Engineer: The target is the phage transcriptional regulator AlpA from Desulfovibrionaceae: MGGHSQKENGQLQNDLHKPERLLRLPAVLDRIGYKRSRFLDLVRQGVFPKPVKLGGRAVAWPESVVDDLVDRLVAGKGATHE

The starting binder is this nanobody, numbered sequentially rather than by an antibody scheme: QVQLQESGGGLVQAGGSLRLSCTTSGFIASINQLSWFRQAPGEEREFVGAIDTRDGSTSYADSVKGRFTISRDNAKNTFYLQMNSLKTEDTAVYYCAAIKYDRDTGEYFIYWGQGTQVTVSS

The two are predicted to dock like this:
């Protein structure tokens, strides 16, 4: 399934020339429903994607990376309805 | 509008070296960071390293520290990824990217290049 309910297979070109928004940690957590420490642990373990660095200590995740992660988590969370 | 174009990808044997280039154009004055990412087939796009455009400081993913180096030639609007001691797990499409602060929205945006293939044979 992934974050490409159809787009990845025939539509990846849409991302090549358009900027995408970077999401800071609060926005990421709000979308995926994880607590901060749990999320960061999974990032450190390589289970969740690592952020881009914005300079200094600031980090962010590309919106497409977060959306793909959400799609995978929803598929796992939705297993009770399948 | 910021445009990025990678070059320098190719086939190289494990243990070898390769240098990638990324040329930037467009409204580059407001770019905060220039970065390299990579994506292997079936994998998520992974941060490799970055250079801050103001102070030139660099940072790297743990998996490439000590082997990869980012440098910049401001006169040519080009930055580089020198890859040494290459391993088969370094095989991926490598993307350069620019991070820009948008004063109108107060948000950060990332601009992606089209990617260049690096293949490391054993």
């Amino acid at each position: 399934m992934g974050g490409h309910s159809q787009k990845e297979n025939g539509q990846l070109q849409n991302d090549l020339h358009k900027p995408e928004r970077l999401l800071r940690l609060p926005a990421v957590l709000d979308r995926i429903g994880y607590k901060r420490s749990r999320f960061l642990d999974l990032v450190r373990q390589g289970v969740f994607p690592k952020p881009v660095k914005l300079g200094g200590r600031a980090v962010a995740w590309p919106e497409s990376v977060v959306d793909d992660l959400v799609d995978r988590l929803v598929a796992g969370k939705g297993a009770t309805h399948e | 509008q910021v445009q990025l174009q990678e070059s320098g990808g190719g086939l190289v044997q494990a243990g070898g070296s390769l240098r990638l280039s990324c040329t930037t154009s467009g409204f580059i004055a407001s770019i905060n960071q220039l970065s390299w990412f990579r994506q292997a087939p079936g994998e998520e796009r992974e941060f490799v390293g970055a250079i801050d455009t103001r102070d030139g400081s660099t940072s790297y993913a743990d998996s490439v520290k000590g082997r990869f180096t980012i440098s910049r030639d401001n006169a040519k609007n080009t930055f580089y990824l020198q890859m040494n001691s290459l391993k088969t797990e370094d095989t991926a499409v490598y993307y350069c990217a620019a991070i820009k602060y948008d004063r109108d929205t107060g948000e950060y945006f990332i601009y992606w290049g089209q990617g260049t293939q690096v293949t490391v044979s054993s």

Analyst: All structures and changes in binding discussed here are predictions, not measurements.

Engineer: Is Ser59Gln, in the binder's CDR2, likely to harm binding?

Analyst: No, it is likely neutral. Serine and glutamine both rest against target Lys53, so the longer side chain adds no new partner. The starting design remains the current lead.

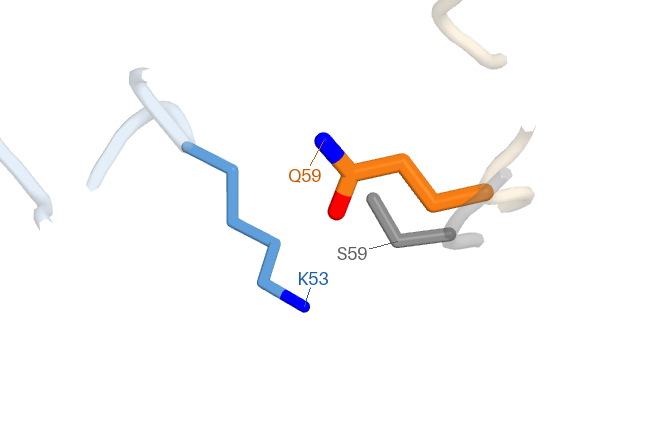
Ser59Gln beside target Lys53, with the old side chain gray, the new one orange and the target blue. Here and below, any dashes link polar atoms that lie close in one sampled model; some don't hold up in repeat predictions, and the text doesn't count them.

Engineer: What does Tyr111Val, in CDR3, mean for binding?

Analyst: Predicted binding is essentially unaltered, so the lead stands. Valine keeps tyrosine's contact with target Pro19, although the pose shifts and binder Phe109 leaves that proline. The aromatic ring at 111 seems dispensable.

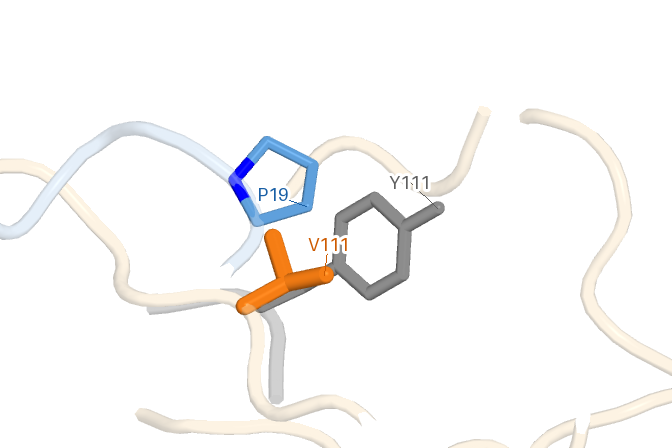
Tyr111Val next to target Pro19.

Engineer: In what direction, if any, would Ile99Leu in CDR3 move binding?

Analyst: It is predicted to stay put, and isoleucine is retained. Isoleucine touches target Leu22, Val52 and Leu54, while leucine reaches only Leu54. New framework contacts may compensate: binder Glu44 meets target Pro49, and binder Phe47 meets target Lys53.

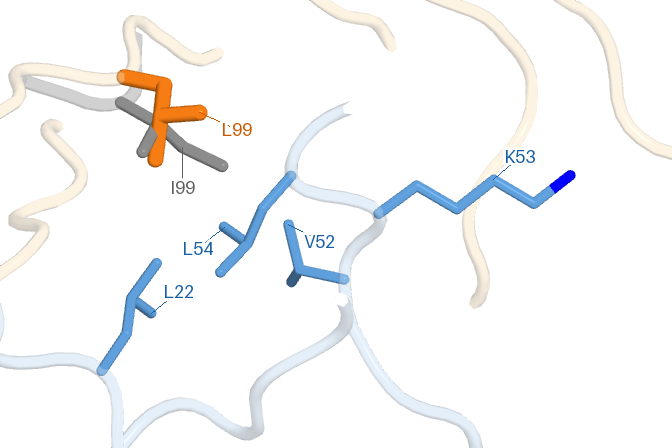
Ile99Leu with target Leu22, Val52, Lys53 and Leu54.

Engineer: If we swap in Ile110Glu, also in CDR3, does the binder hold on any differently?

Analyst: Yes, its predicted hold weakens. Isoleucine makes a backbone-to-backbone hydrogen bond with target Glu20 and lies against Glu20 and Leu22. The variant cannot be placed reliably, but repulsion between the new carboxylate and Glu20 is a plausible cause.

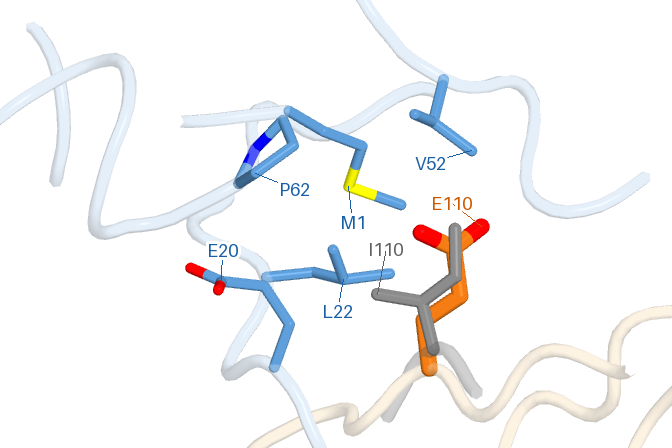
Ile110Glu amid target residues including Glu20, Leu22 and Val52.

Engineer: Where does Tyr108Asp, in the same loop, land relative to the current lead?

Analyst: Below it, by prediction. Tyrosine covers target Leu22 and Leu54, and its backbone hydrogen-bonds to that of Leu22. Aspartate gives no trustworthy pose; a short, charged group is presumably a poor cover for two leucines.

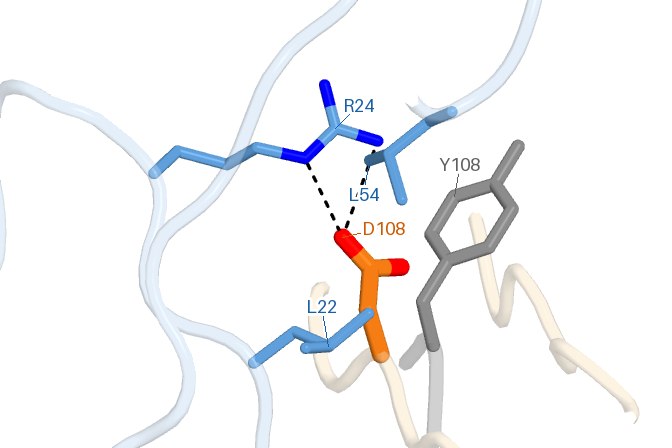
Tyr108Asp with target Leu22, Arg24 and Leu54.

Engineer: What do you predict Ile110Phe does to target engagement?

Analyst: Probably much weaker engagement. The rigid ring may not fit where isoleucine sits against target Glu20 and Leu22, though without a dependable pose that remains an inference.

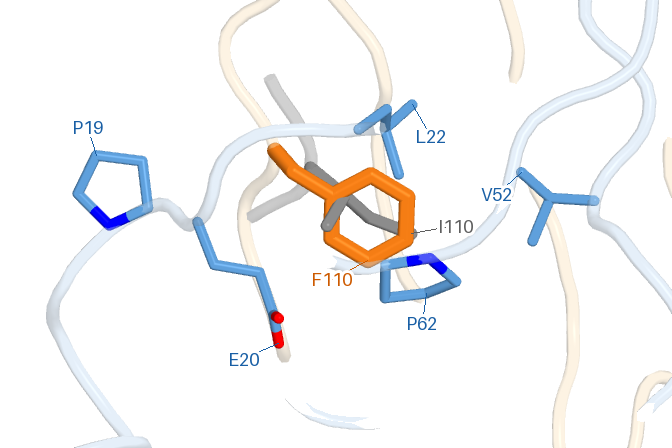
Ile110Phe laid onto the earlier design's pose, near target Pro19, Glu20 and Leu22.

Engineer: Is Tyr111Met likely to be harmful?

Analyst: No, likely neutral, and the lead is unchanged. The pose moves, but methionine still meets target Pro19, as tyrosine and valine do. That proline appears to accept quite different nonpolar surfaces.

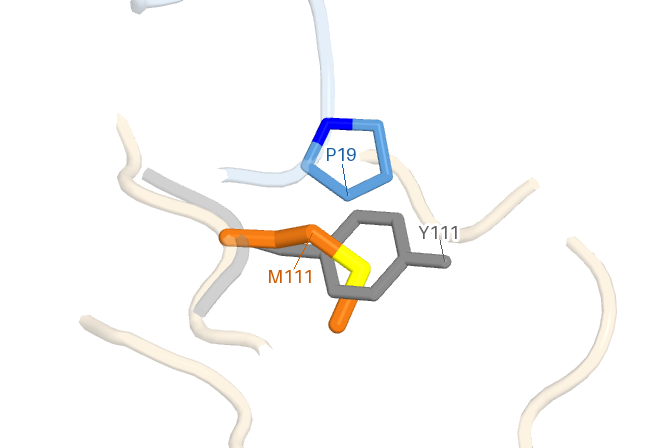
Tyr111Met next to target Pro19.

Engineer: How would you summarise the consequence of Tyr108Thr?

Analyst: Reduced binding is expected, and the bound arrangement is uncertain. Threonine is uncharged, so aspartate's charge is unlikely to be the whole story. Both remove the broad ring that lies across target Leu22 and Leu54.

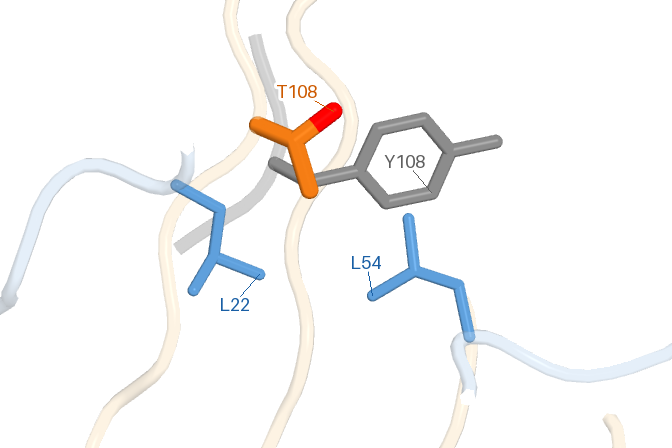
Tyr108Thr with target Leu22 and Leu54.

Engineer: Which way, if any, would Ile110Lys move binding?

Analyst: Downward, in the prediction. Lysine could in principle pair with target Glu20, but no reliable pose emerges to show that, or to show isoleucine's contact with target Leu22 surviving. Positive charge alone seems insufficient here.

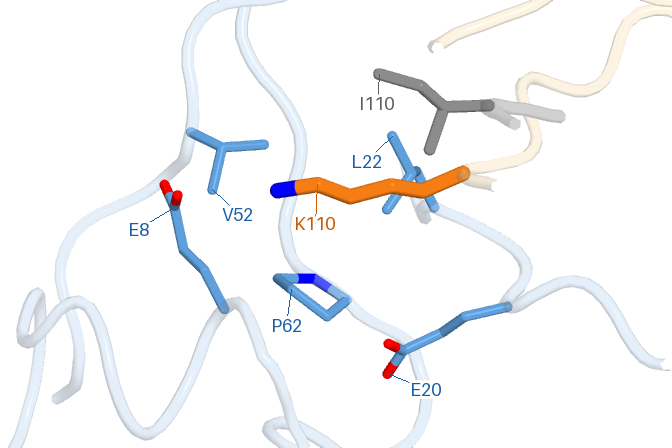
Ile110Lys amid target residues including Glu20, Leu22 and Pro62.

Engineer: With Ile99Asp, does the binder hold the target any differently?

Analyst: Yes, it is predicted to hold far less well, and its placement becomes unclear. Isoleucine faces target Leu22, Val52 and Leu54, a hydrophobic patch on the strands. Burying a carboxylate there would probably strip its water without supplying a polar partner.

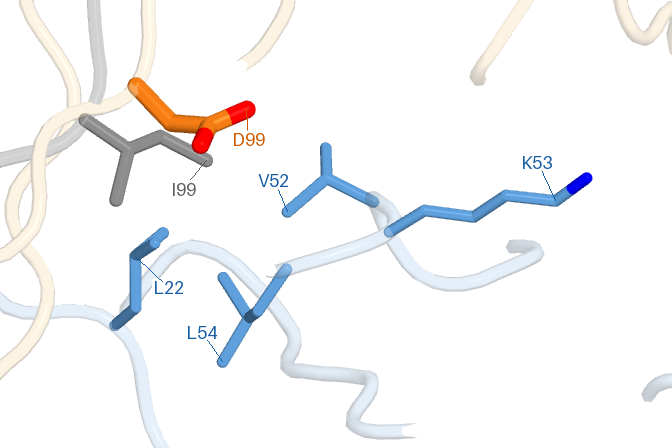
Ile99Asp with target Leu22, Val52, Lys53 and Leu54.

Engineer: Where does Ile110His land against the current lead?

Analyst: Below it in computed binding, so the starting design still leads. There is no credible pose to inspect. Like phenylalanine, histidine puts a flat ring close to the backbone, which may sit badly against target Glu20 and Leu22.

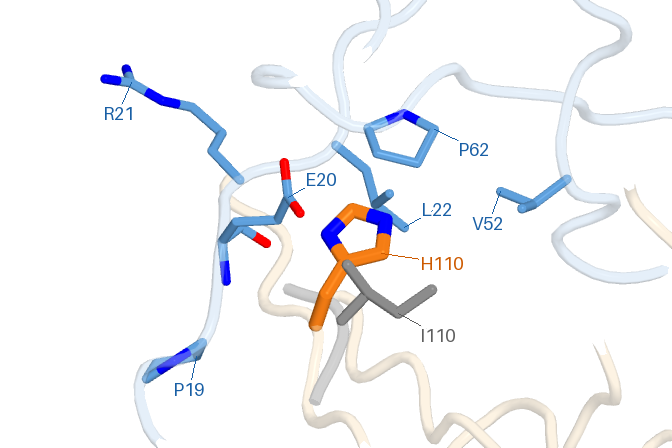
Ile110His laid onto the earlier design's pose, near target Glu20, Arg21 and Leu22.

Engineer: What is your prediction for engagement with Tyr108Trp?

Analyst: Probably stronger, and this becomes the current lead. Tryptophan preserves the backbone bond to target Leu22 and the packing against Leu22 and Leu54, while binder Ile99 loses touch with Leu54. No new partner explains the gain, but the larger ring may cover the leucines better, consistent with the losses for small aspartate and threonine.

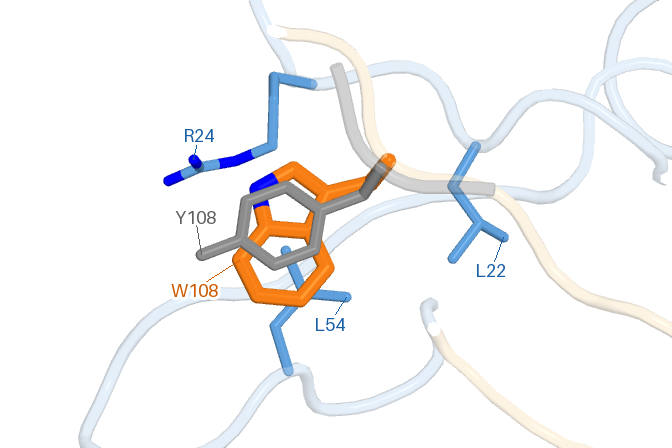
Tyr108Trp with target Leu22, Arg24 and Leu54.

Engineer: With Trp108 carried forward, is Ser57Asn in CDR2 likely to do harm?

Analyst: No, this step is likely neutral, and serine stays. Neither side chain makes a lasting contact with the target, so there is apparently little to gain or lose.

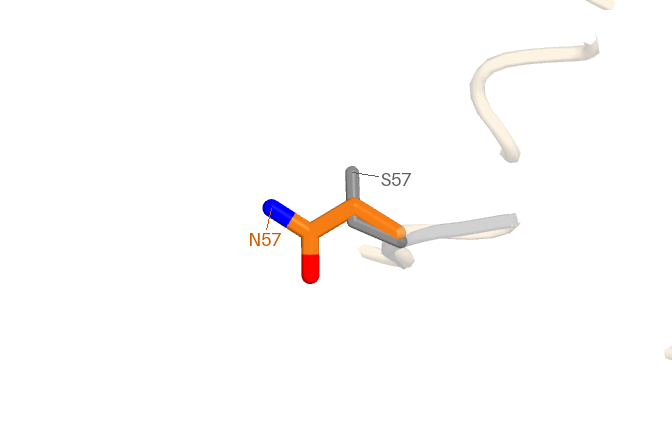
Ser57Asn, with the old binder laid onto the new pose and no target residue close enough to draw.

Engineer: What is the binding consequence of Gln33Leu, in CDR1?

Analyst: Enhanced binding is predicted, and Leu33 joins Trp108 in the current lead. Glutamine hydrogen-bonds to the backbone of target Lys53 in the starting design, but with Trp108 present it only grazes Lys53, Leu54 and Gly55. Leucine settles against Leu54, plausibly trading an underused polar group for hydrophobic contact.

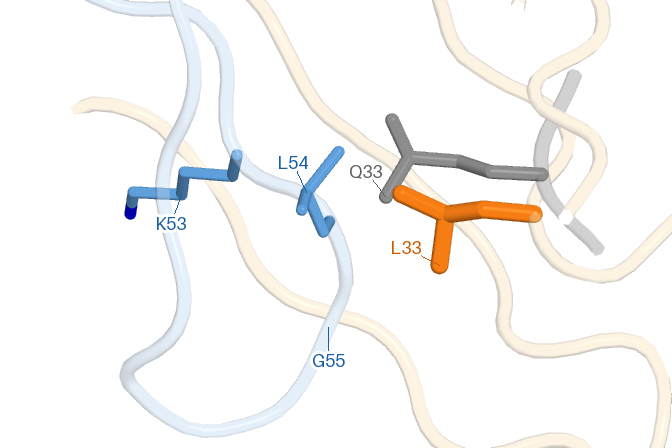
Gln33Leu with target Lys53, Leu54 and Gly55.

Engineer: In what direction, if any, does Glu107Lys in CDR3 take binding?

Analyst: Downward, as modelled, so glutamate stays. It forms a salt bridge with target Arg21. Lysine still touches that arginine but brings two positive charges together, probably turning attraction into repulsion.

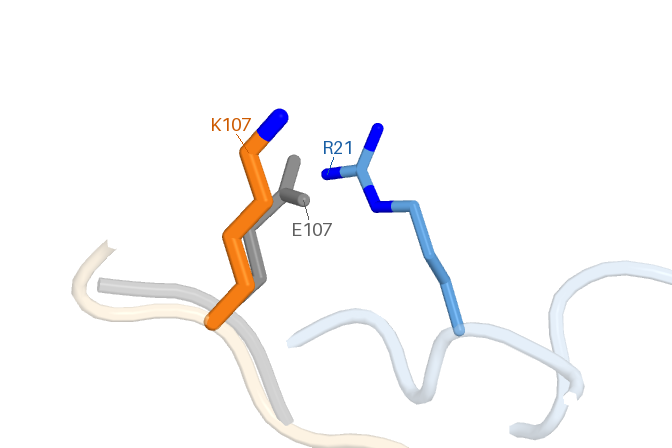
Glu107Lys beside target Arg21.

Engineer: If we swap in Ile110Arg, does the hold change?

Analyst: Yes, the binder is predicted to hold on better, making this the current lead. Arginine keeps the backbone bond to target Glu20 and the packing against Glu20 and Leu22, and adds a salt bridge to Glu20. The pose shifts too: binder Asp52 hydrogen-bonds to the backbone of target Gly56, binder Ile99 regains target Leu54, and binder Trp108 reaches target Arg24, while binder Phe37 leaves target Val52.

Arginine's longer reach and forked tip may pair with the carboxylate better than lysine can. However, the lysine variant lacks Trp108 and Leu33, so the comparison is imperfect.

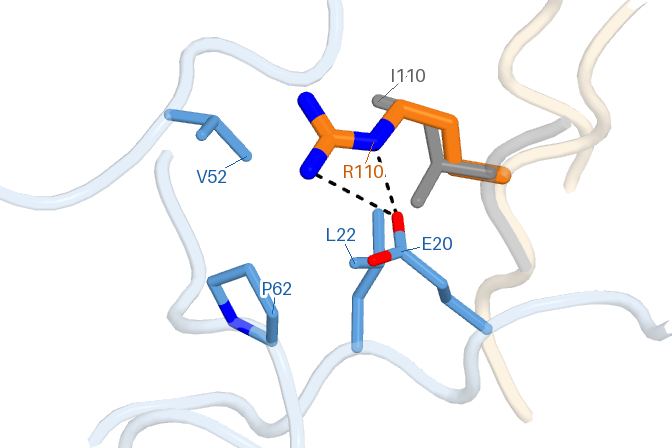
Ile110Arg with target Glu20, Leu22, Val52 and Pro62.

Engineer: Where does Arg110Leu land relative to that lead?

Analyst: Far below it in predicted binding. Leucine retains the backbone bond to target Glu20 and the contact with Leu22, but gives up the salt bridge and packing with Glu20. As the pose shifts, binder Asp52 and Trp112 lose their hydrogen bonds to target Gly56 and Glu20, and binder Trp108 leaves target Arg24. A new contact between binder Gln1 and target Pro19 apparently cannot compensate.

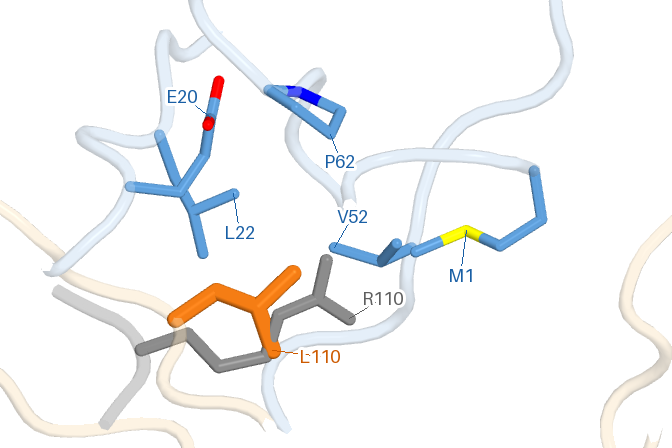
Arg110Leu amid target residues including Glu20, Leu22 and Val52.

Engineer: Which design is best overall?

Analyst: The one with the replacements Tyr108Trp, Gln33Leu and Ile110Arg. It is predicted to bind far better than the start, with a confidently modelled interface: QVQLQESGGGLVQAGGSLRLSCTTSGFIASINLLSWFRQAPGEEREFVGAIDTRDGSTSYADSVKGRFTISRDNAKNTFYLQMNSLKTEDTAVYYCAAIKYDRDTGEWFRYWGQGTQVTVSS

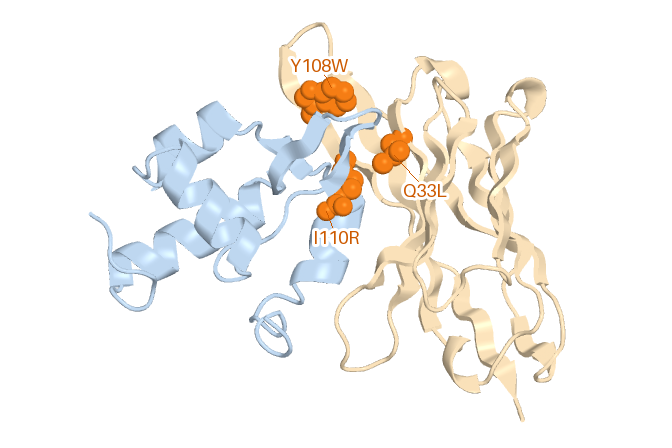
The final complex, with the target pale blue, the binder pale orange and side chains that differ from the start as orange spheres.

Engineer: What does this target want from a binder?

Analyst: The predictions favor a CDR3 that runs along the target strand from Glu20 to Leu22, secured by backbone hydrogen bonds from binder positions 108 and 110. They favor complementary charges there: binder Glu107 for target Arg21, and binder Arg110 for target Glu20. For the target's Leu22 and Leu54 patch, they prefer a large aromatic at 108, ideally tryptophan, and isoleucine or leucine at 99. Leucine also beats glutamine at 33, though its contact is not evident in the final model.

Binder Phe109 lies against target Pro19 and Arg21, and framework Tyr95 and Trp112 against target Leu16, but no step tests their importance. Positions 57, 59 and 111 tolerate the replacements tried.

The predictions argue against aspartate at 99, lysine at 107 and small polar residues at 108. At 110, glutamate, phenylalanine, histidine, lysine and leucine each fall below their respective leads, suggesting that shape and charge matter together.